# Design review: a minibinder for an Acidobacteriota periplasmic heavy metal sensor

The target was a periplasmic heavy metal sensor from an Acidobacteriota bacterium.

Target sequence: MGLVVPRGESTRNGQKYRPLRAAELCERQQRGGGAPQRPSQEQSSDRPAPHPYKWWVDGRAELGISDQQAASVEQIWQSSVTKLRAQREQLDQLEAVLSKMILEGADESAVSSQVDRVEGVRSELNKGRTLMLYRMNRQLTPEQRAKLKAMHDRYEASRKK

Starting binder sequence: SEAEERRLKAILKPLLALYRKLRREQDDLNAEQVARGGGSGSPRLMRAKRRSKRMVARVQQMIAETIEALEEEARRRARARGQ

Modelled complex:
Amino acid sequence: MGLVVPRGESTRNGQKYRPLRAAELCERQQRGGGAPQRPSQEQSSDRPAPHPYKWWVDGRAELGISDQQAASVEQIWQSSVTKLRAQREQLDQLEAVLSKMILEGADESAVSSQVDRVEGVRSELNKGRTLMLYRMNRQLTPEQRAKLKAMHDRYEASRKK
Amino acid sequence: SEAEERRLKAILKPLLALYRKLRREQDDLNAEQVARGGGSGSPRLMRAKRRSKRMVARVQQMIAETIEALEEEARRRARARGQ
């Protein structure tokens, strides 16, 4: 059998898309929103600075939040952050193992089991992060949440240049 | 050939790494929506989510094509060795 498939560069077949370079995709990754979560190692000093990680500390005056609100948000963040960091690390490790298994052509059953482990941890991590952010946002009034949204919008607009 | 297999694996490895980063980006965009108070979100956030979904699909397709090529090359090599 002499058939050789091209190197993964895709020919358009009605989907109207261009092949993506890794560098282009890595650059876009740096524009993620500012949830108070552990900064990932893929953030780079060569890109626009991320918005403040602790808006309840660095943005108190702009948001008009009280000392009690800021303390409550800090408590929620502190009670969650250690577990979320551990889950992120576990997810990264499981994903690396899965990638190695796929690259080496591991047995389909083993790959399937590893996918289950990866997606299980991803689901728990995303749930925990969502609930933490939800609880933090509920410490603010609707007016304060609007200001927080405006703060994020200004940061995002500053990165488009 | 063994050289072609190595070349295909050299293509596959960065695609798998890219897929992991894109999935993380998707999760971050969803978390951003929650952090901003939920709802339909801004037009910019919605555009970013759609673009991320398209990018994930493109990389998944490239991974699938590369795996298929690796499997074909493995079959070709096995027959050449008399198996």

All structures, and every judgement that a mutation helped, harmed or preserved binding, were computed rather than measured.

## K21A and S52N

K21A with S52N was expected to strengthen the complex, and this variant became the working design. Neither binder position, 21 in the first helix or 52 in the second, held a steady target contact before or after. The pose shifted, but the contacts did not explain the gain, and neither mutation could be credited alone.

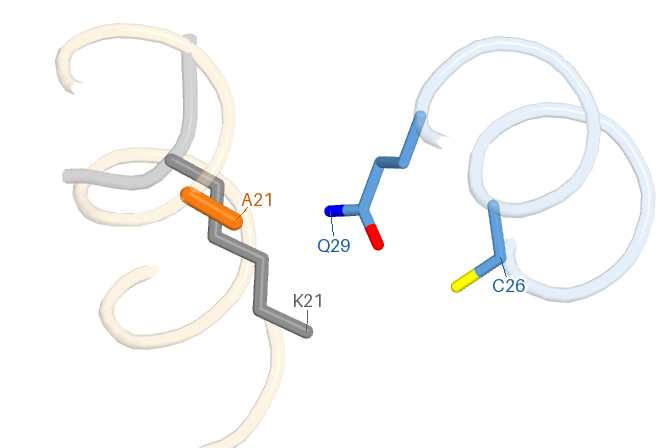
K21A near target Cys26 and Gln29, with the old side chain gray, the new one orange and target residues blue. Dashes in these pictures mark polar contacts in a single prediction; the text counts only contacts that most of the models share.

## R20H and Q60F

With R20H and Q60F, the complex was predicted to hold about as before, so neither was kept. Binder His20, like the arginine, rested against target Glu95 and hydrogen-bonded to Ser99, and it added a bond to the Glu95 backbone. In the second helix, binder Phe60 exchanged the glutamine's hydrogen bond to the target's Gly2 backbone for packing against Val5. Retaining the main contacts of position 20 may have made the swap tolerable.

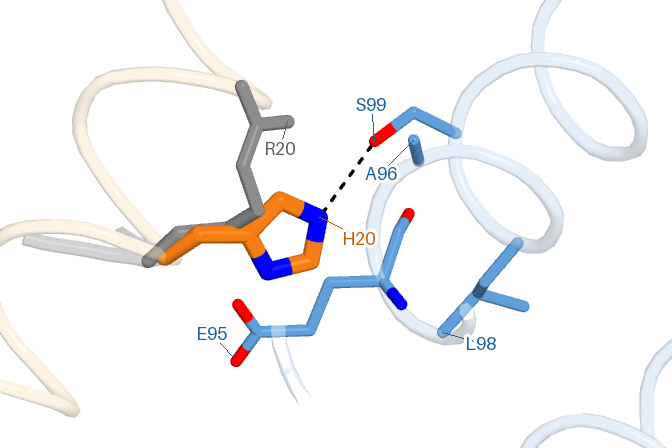
R20H beside target Glu95, Ala96, Leu98 and Ser99.

## A35R and R51I

The computed effect of A35R and R51I on binding was neutral, and the working design stood. Late in the first helix, binder Arg35 kept the alanine's contact with target Leu133 and also reached His152, with no evident benefit. Binder position 51 had no lasting target contact with either side chain.

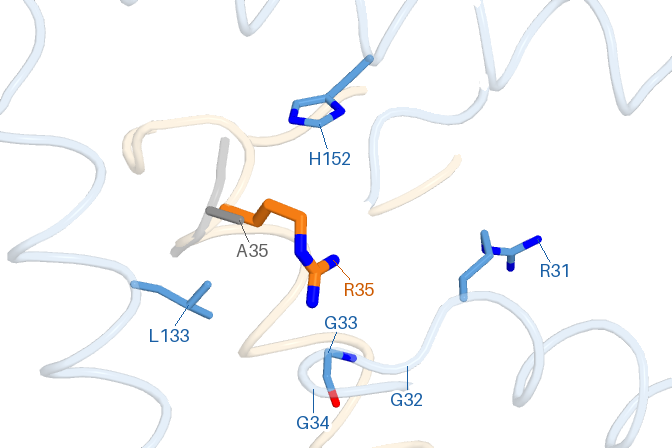
A35R with target Arg31, Leu133 and His152.

## D27E and I67Y

Following D27E and I67Y, predicted affinity fell far below that of the working design, and both were discarded. Binder Asp27 had formed a salt bridge with target Arg122 and a hydrogen bond with Asn126. The longer glutamate paired with target Arg88 and Arg122 but lost Asn126, suggesting that reach mattered as well as charge. Binder Tyr67 still met target Ile102, although its extra bulk could also have contributed.

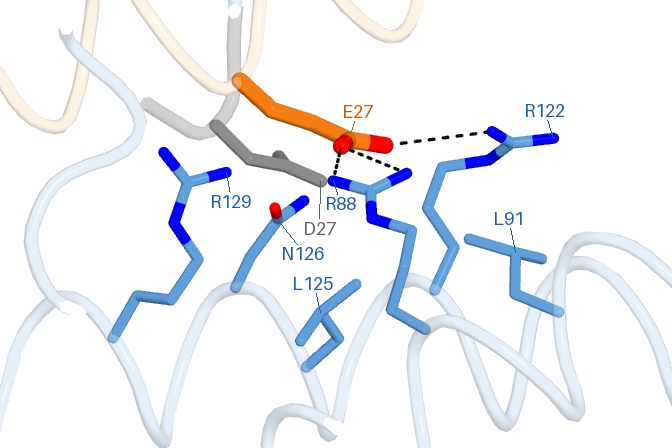
D27E among target Arg88, Arg122, Asn126 and Arg129.

## L16E and I67G

Under the L16E and I67G variant, the modelled interaction was strongly disfavoured, and the pair was dropped. Binder Leu16 had lain against target Ser99, Ile102 and Leu103, while binder Ile67 also touched Ile102. The variant could not be placed reliably, so its contacts were unknown. A charge on this hydrophobic patch, a helix-loosening glycine, or both were plausible causes.

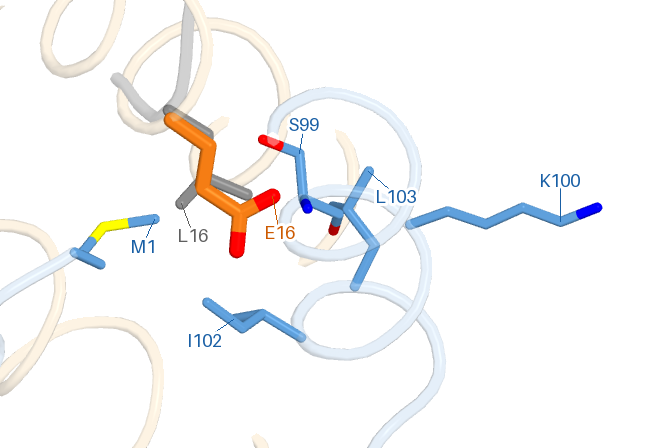
L16E, laid onto the earlier design's pose, near target Ser99, Ile102 and Leu103.

## A31F and R54I

A31F with R54I was expected to strengthen the complex, and both joined the working design. Binder Ala31 had touched only target Arg129, whereas the phenylalanine spanned target Arg31, Arg129 and Leu133 in a different pose. Its ring plausibly suited the leucine and the aliphatic stems of the arginines. Binder position 54 made no steady contact before or after, but an indirect contribution could not be excluded.

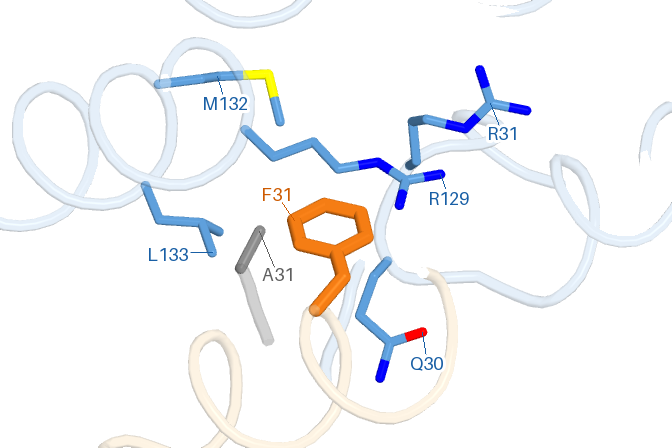
A31F with target Arg31, Arg129, Met132 and Leu133.

## V34D and R77Q

After V34D and R77Q, the modelled complex stayed about as strong as before, and neither was adopted. Binder Val34 had packed against target Leu133, while the aspartate only grazed Thr130 and Leu133, suggesting that the valine added little. Binder position 77 had no steady partner in either form. Elsewhere, binder Leu16 lost its contact with target Leu103.

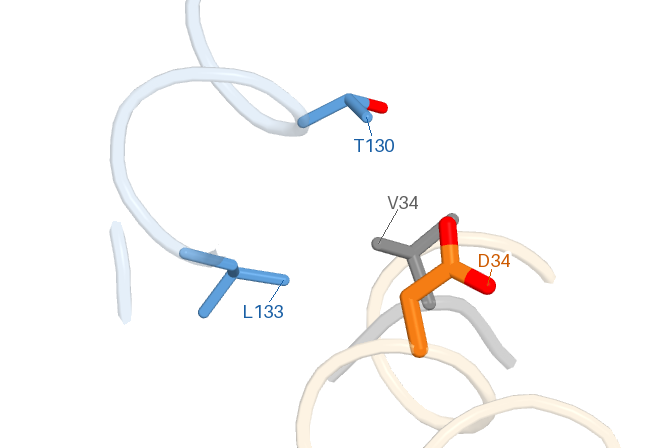
V34D beside target Thr130 and Leu133.

## V34D and R36M

The predicted effect of V34D with R36M on binding was neutral, leaving the working design unchanged. Binder Asp34 again only brushed the target. Binder Met36 gave up the arginine's salt bridge to target Glu156 but lay against His152 and Glu156, and binder Ala35 gained a backbone hydrogen bond to target His152. The salt bridge was apparently either dispensable or compensated.

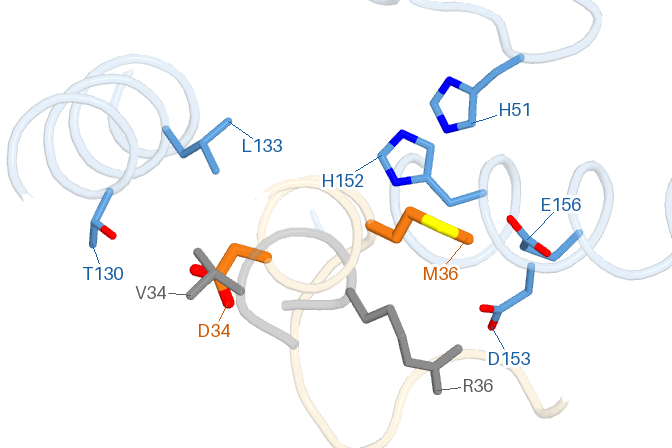
R36M and V34D with target Thr130, Leu133, His152 and Glu156.

## A35F and R44K

Relative to the working design, computed affinity decreased following A35F and R44K, so both were set aside. Binder Phe35 added target Tyr53, Trp55 and His152 to the existing Leu133 contact. In the second helix, binder Lys44 lost the arginine's salt bridge to target Glu156 and its packing against Arg159, bonding to the Arg159 backbone instead. Those losses may have been responsible, or a rigid ring may have fitted poorly at position 35, where a flexible arginine had earlier been tolerated.

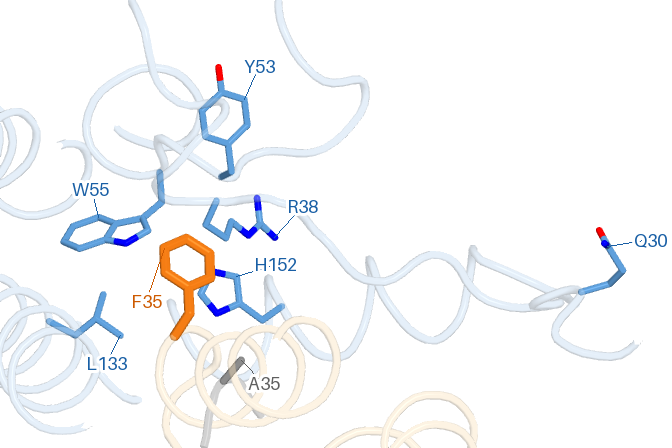
A35F among target Tyr53, Trp55, Leu133 and His152.

## V34L and Q60E

Under the V34L and Q60E variant, the interaction was predicted to be essentially unaffected, and neither mutation was retained. Binder Leu34 only skimmed target Thr130 and Leu133, and binder Glu60 lost the glutamine's contact with target Val5. Binder Phe31 meanwhile picked up target Ala22. The original contacts at 34 and 60 therefore seemed minor.

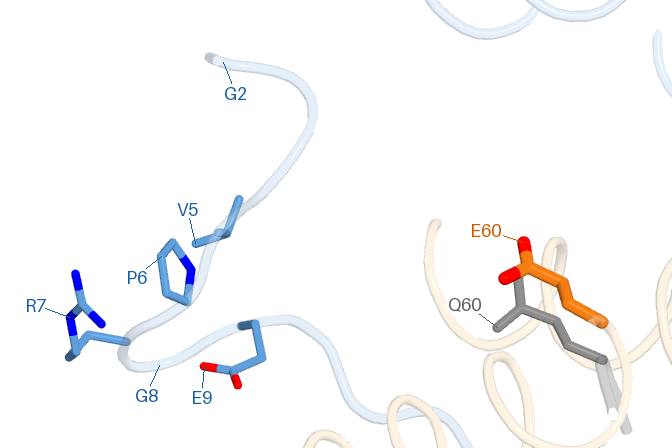
Q60E near target Gly2, Val5, Pro6 and Arg7.

## V34H and Q60K

V34H with Q60K was expected to leave the strength of the complex about unchanged, and the working design stood. Binder His34 replaced packing against target Leu133 with a hydrogen bond to Thr130. Binder Lys60 made only glancing contact with target Leu3, while binder Leu18 came to rest on target Leu25. Position 60 had now accepted either charge, as a peripheral site might.

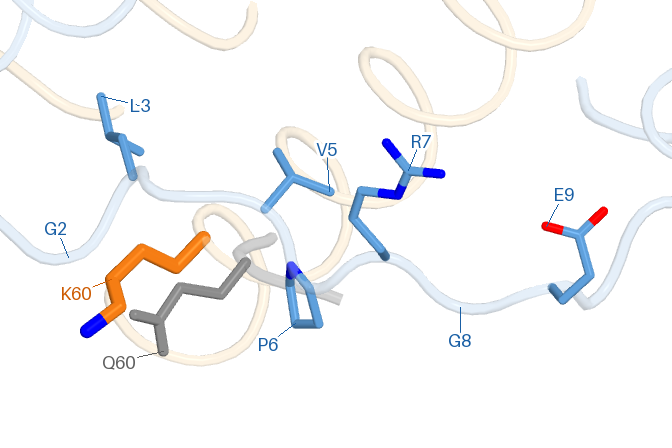
Q60K near target Leu3, Val5, Arg7 and Glu9.

## L22D and I63E

Owing to L22D and I63E, the predicted complex weakened greatly, and the variant was rejected. Binder Leu22 had had no steady target contact, and binder Ile63 had scarcely reached target Leu3. No dependable pose emerged for the variant. Since interface contacts offered little explanation, the two new charges may have disrupted hydrophobic packing between the binder's own helices.

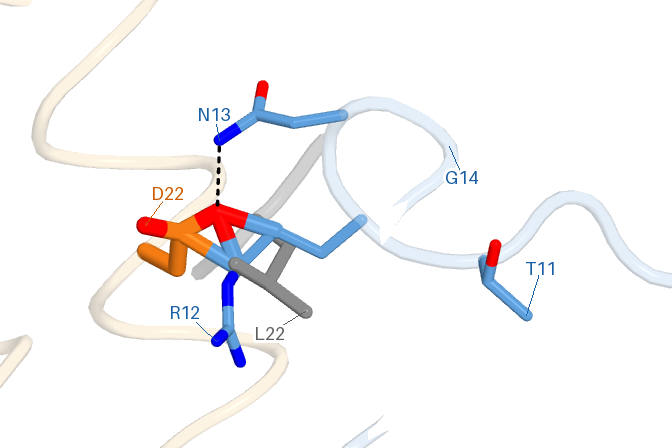
L22D with target Thr11, Arg12, Asn13 and Gly14.

## Y19F and E25N

The modelled effect of Y19F and E25N on binding was neutral, and neither was carried forward. Binder Tyr19 had touched target Met1, and binder Glu25 had leaned on target Leu25. Both contacts disappeared, as did that between binder Gln60 and target Val5, implying that these contacts with the target's N-terminal region counted for little.

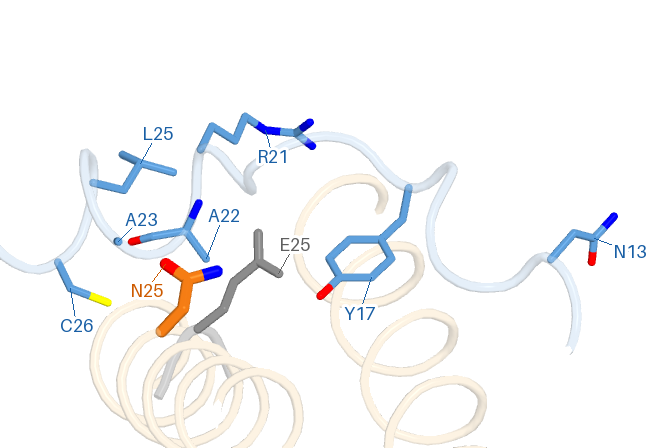
E25N near target Tyr17, Arg21, Ala22 and Leu25.

## R23L and R24M

Following R23L and R24M, predicted affinity dropped steeply against the working design, which was retained. Midway along the first helix, binder Arg23 had formed a salt bridge with target Glu119, and binder Arg24 with target Asp92 and Glu95. The leucine hardly touched the target, and the methionine lay against target Arg88 and Leu91 with no charge to offer. Binder Asp27 also lost its hydrogen bond to target Asn126. Hydrophobic packing seemed a poor substitute for this polar network.

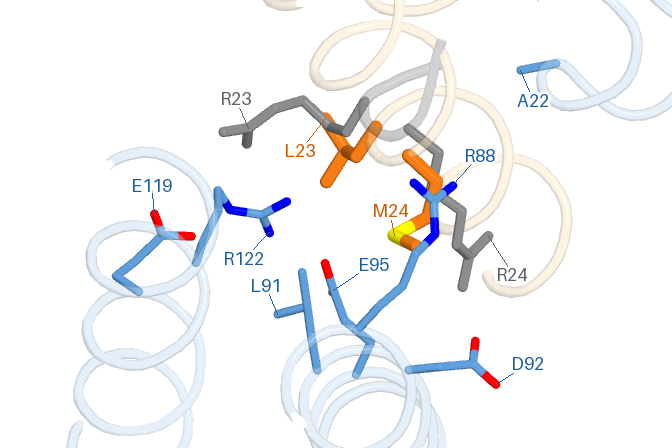
R23L and R24M among target Arg88, Asp92, Glu95, Glu119 and Arg122.

## F31V and E32D

Under the F31V and E32D variant, the computed interaction was disfavoured, and both mutations were dropped. In a different pose, binder Val31 kept only target Arg129, losing Arg31 and Leu133. Binder Asp32 lost the glutamate's salt bridge to target Arg28 while remaining near the like-charged Glu156. The result fitted a preference for a large side chain at binder position 31, though either shortening could have caused it.

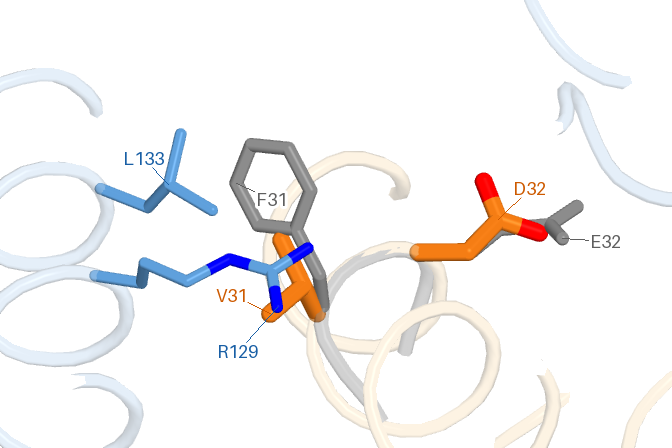
F31V and E32D, with the old binder laid onto the new pose, beside target Arg129 and Leu133.

## R24E and E25D

R24E with E25D was expected to weaken the complex and was not kept. Reversing the charge at binder position 24 removed the salt bridges to target Asp92 and Glu95, leaving only a faint contact with Arg88. Binder Asp25 hardly reached target Leu25. Because that contact had been lost without evident cost in the E25N variant, the charge reversal was the likelier cause.

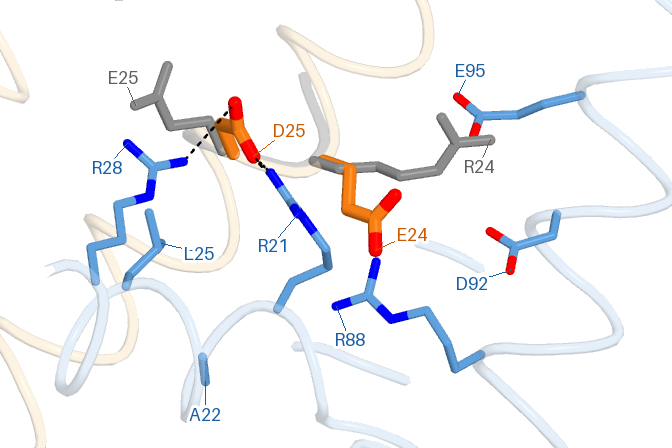
R24E and E25D with target Leu25, Arg88, Asp92 and Glu95.

## The final design and what the target wants

The best design carried K21A, S52N, A31F and R54I. It was predicted to bind far better than the starting binder, with a confidently modelled interface.

Final binder sequence: SEAEERRLKAILKPLLALYRALRREQDDLNFEQVARGGGSGSPRLMRAKRRNKIMVARVQQMIAETIEALEEEARRRARARGQ

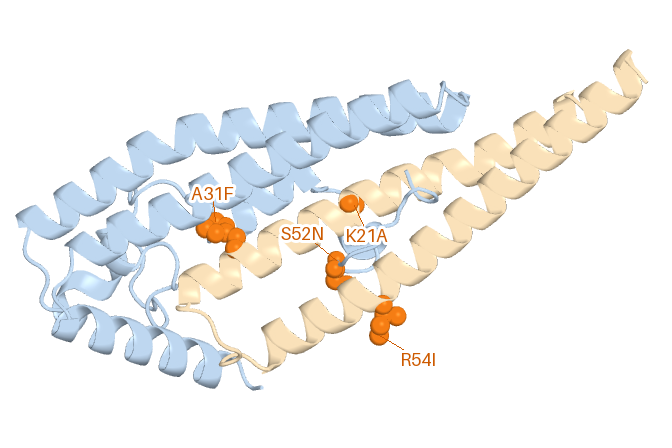
The whole final complex, with the target pale blue, the binder pale orange and side chains that differ from the start as orange spheres.

The predictions favoured an interface carried mainly by the binder's first helix. At one end, hydrophobic binder Leu12 and Leu16 covered the target patch around Ile102 and Leu103. The middle called for complementary charges: binder Arg23 facing target Glu119, binder Arg24 facing target Asp92 and Glu95, and a short acid, binder Asp27, meeting target Arg122 and Asn126. Binder Asp28, never varied, paired with target Arg88 and Arg129. Further along, the models favoured a large aromatic residue at binder position 31, against target Arg31, Arg129 and Leu133. Binder Glu32 and Arg44 appeared worth keeping for their salt bridges to target Arg28 and Glu156, respectively. Since all mutations came in pairs, these single-position preferences remained inferences.

Binder positions 34 and 60 tolerated varied chemistry without predicted gain. The predictions disfavoured variants that removed the central positive charges, lengthened Asp27, shortened Phe31 and Glu32, or combined Phe35 with Lys44. They also argued against acids or glycine at the binder's hydrophobic positions 16, 22, 63 and 67, even where those residues made little contact with the target.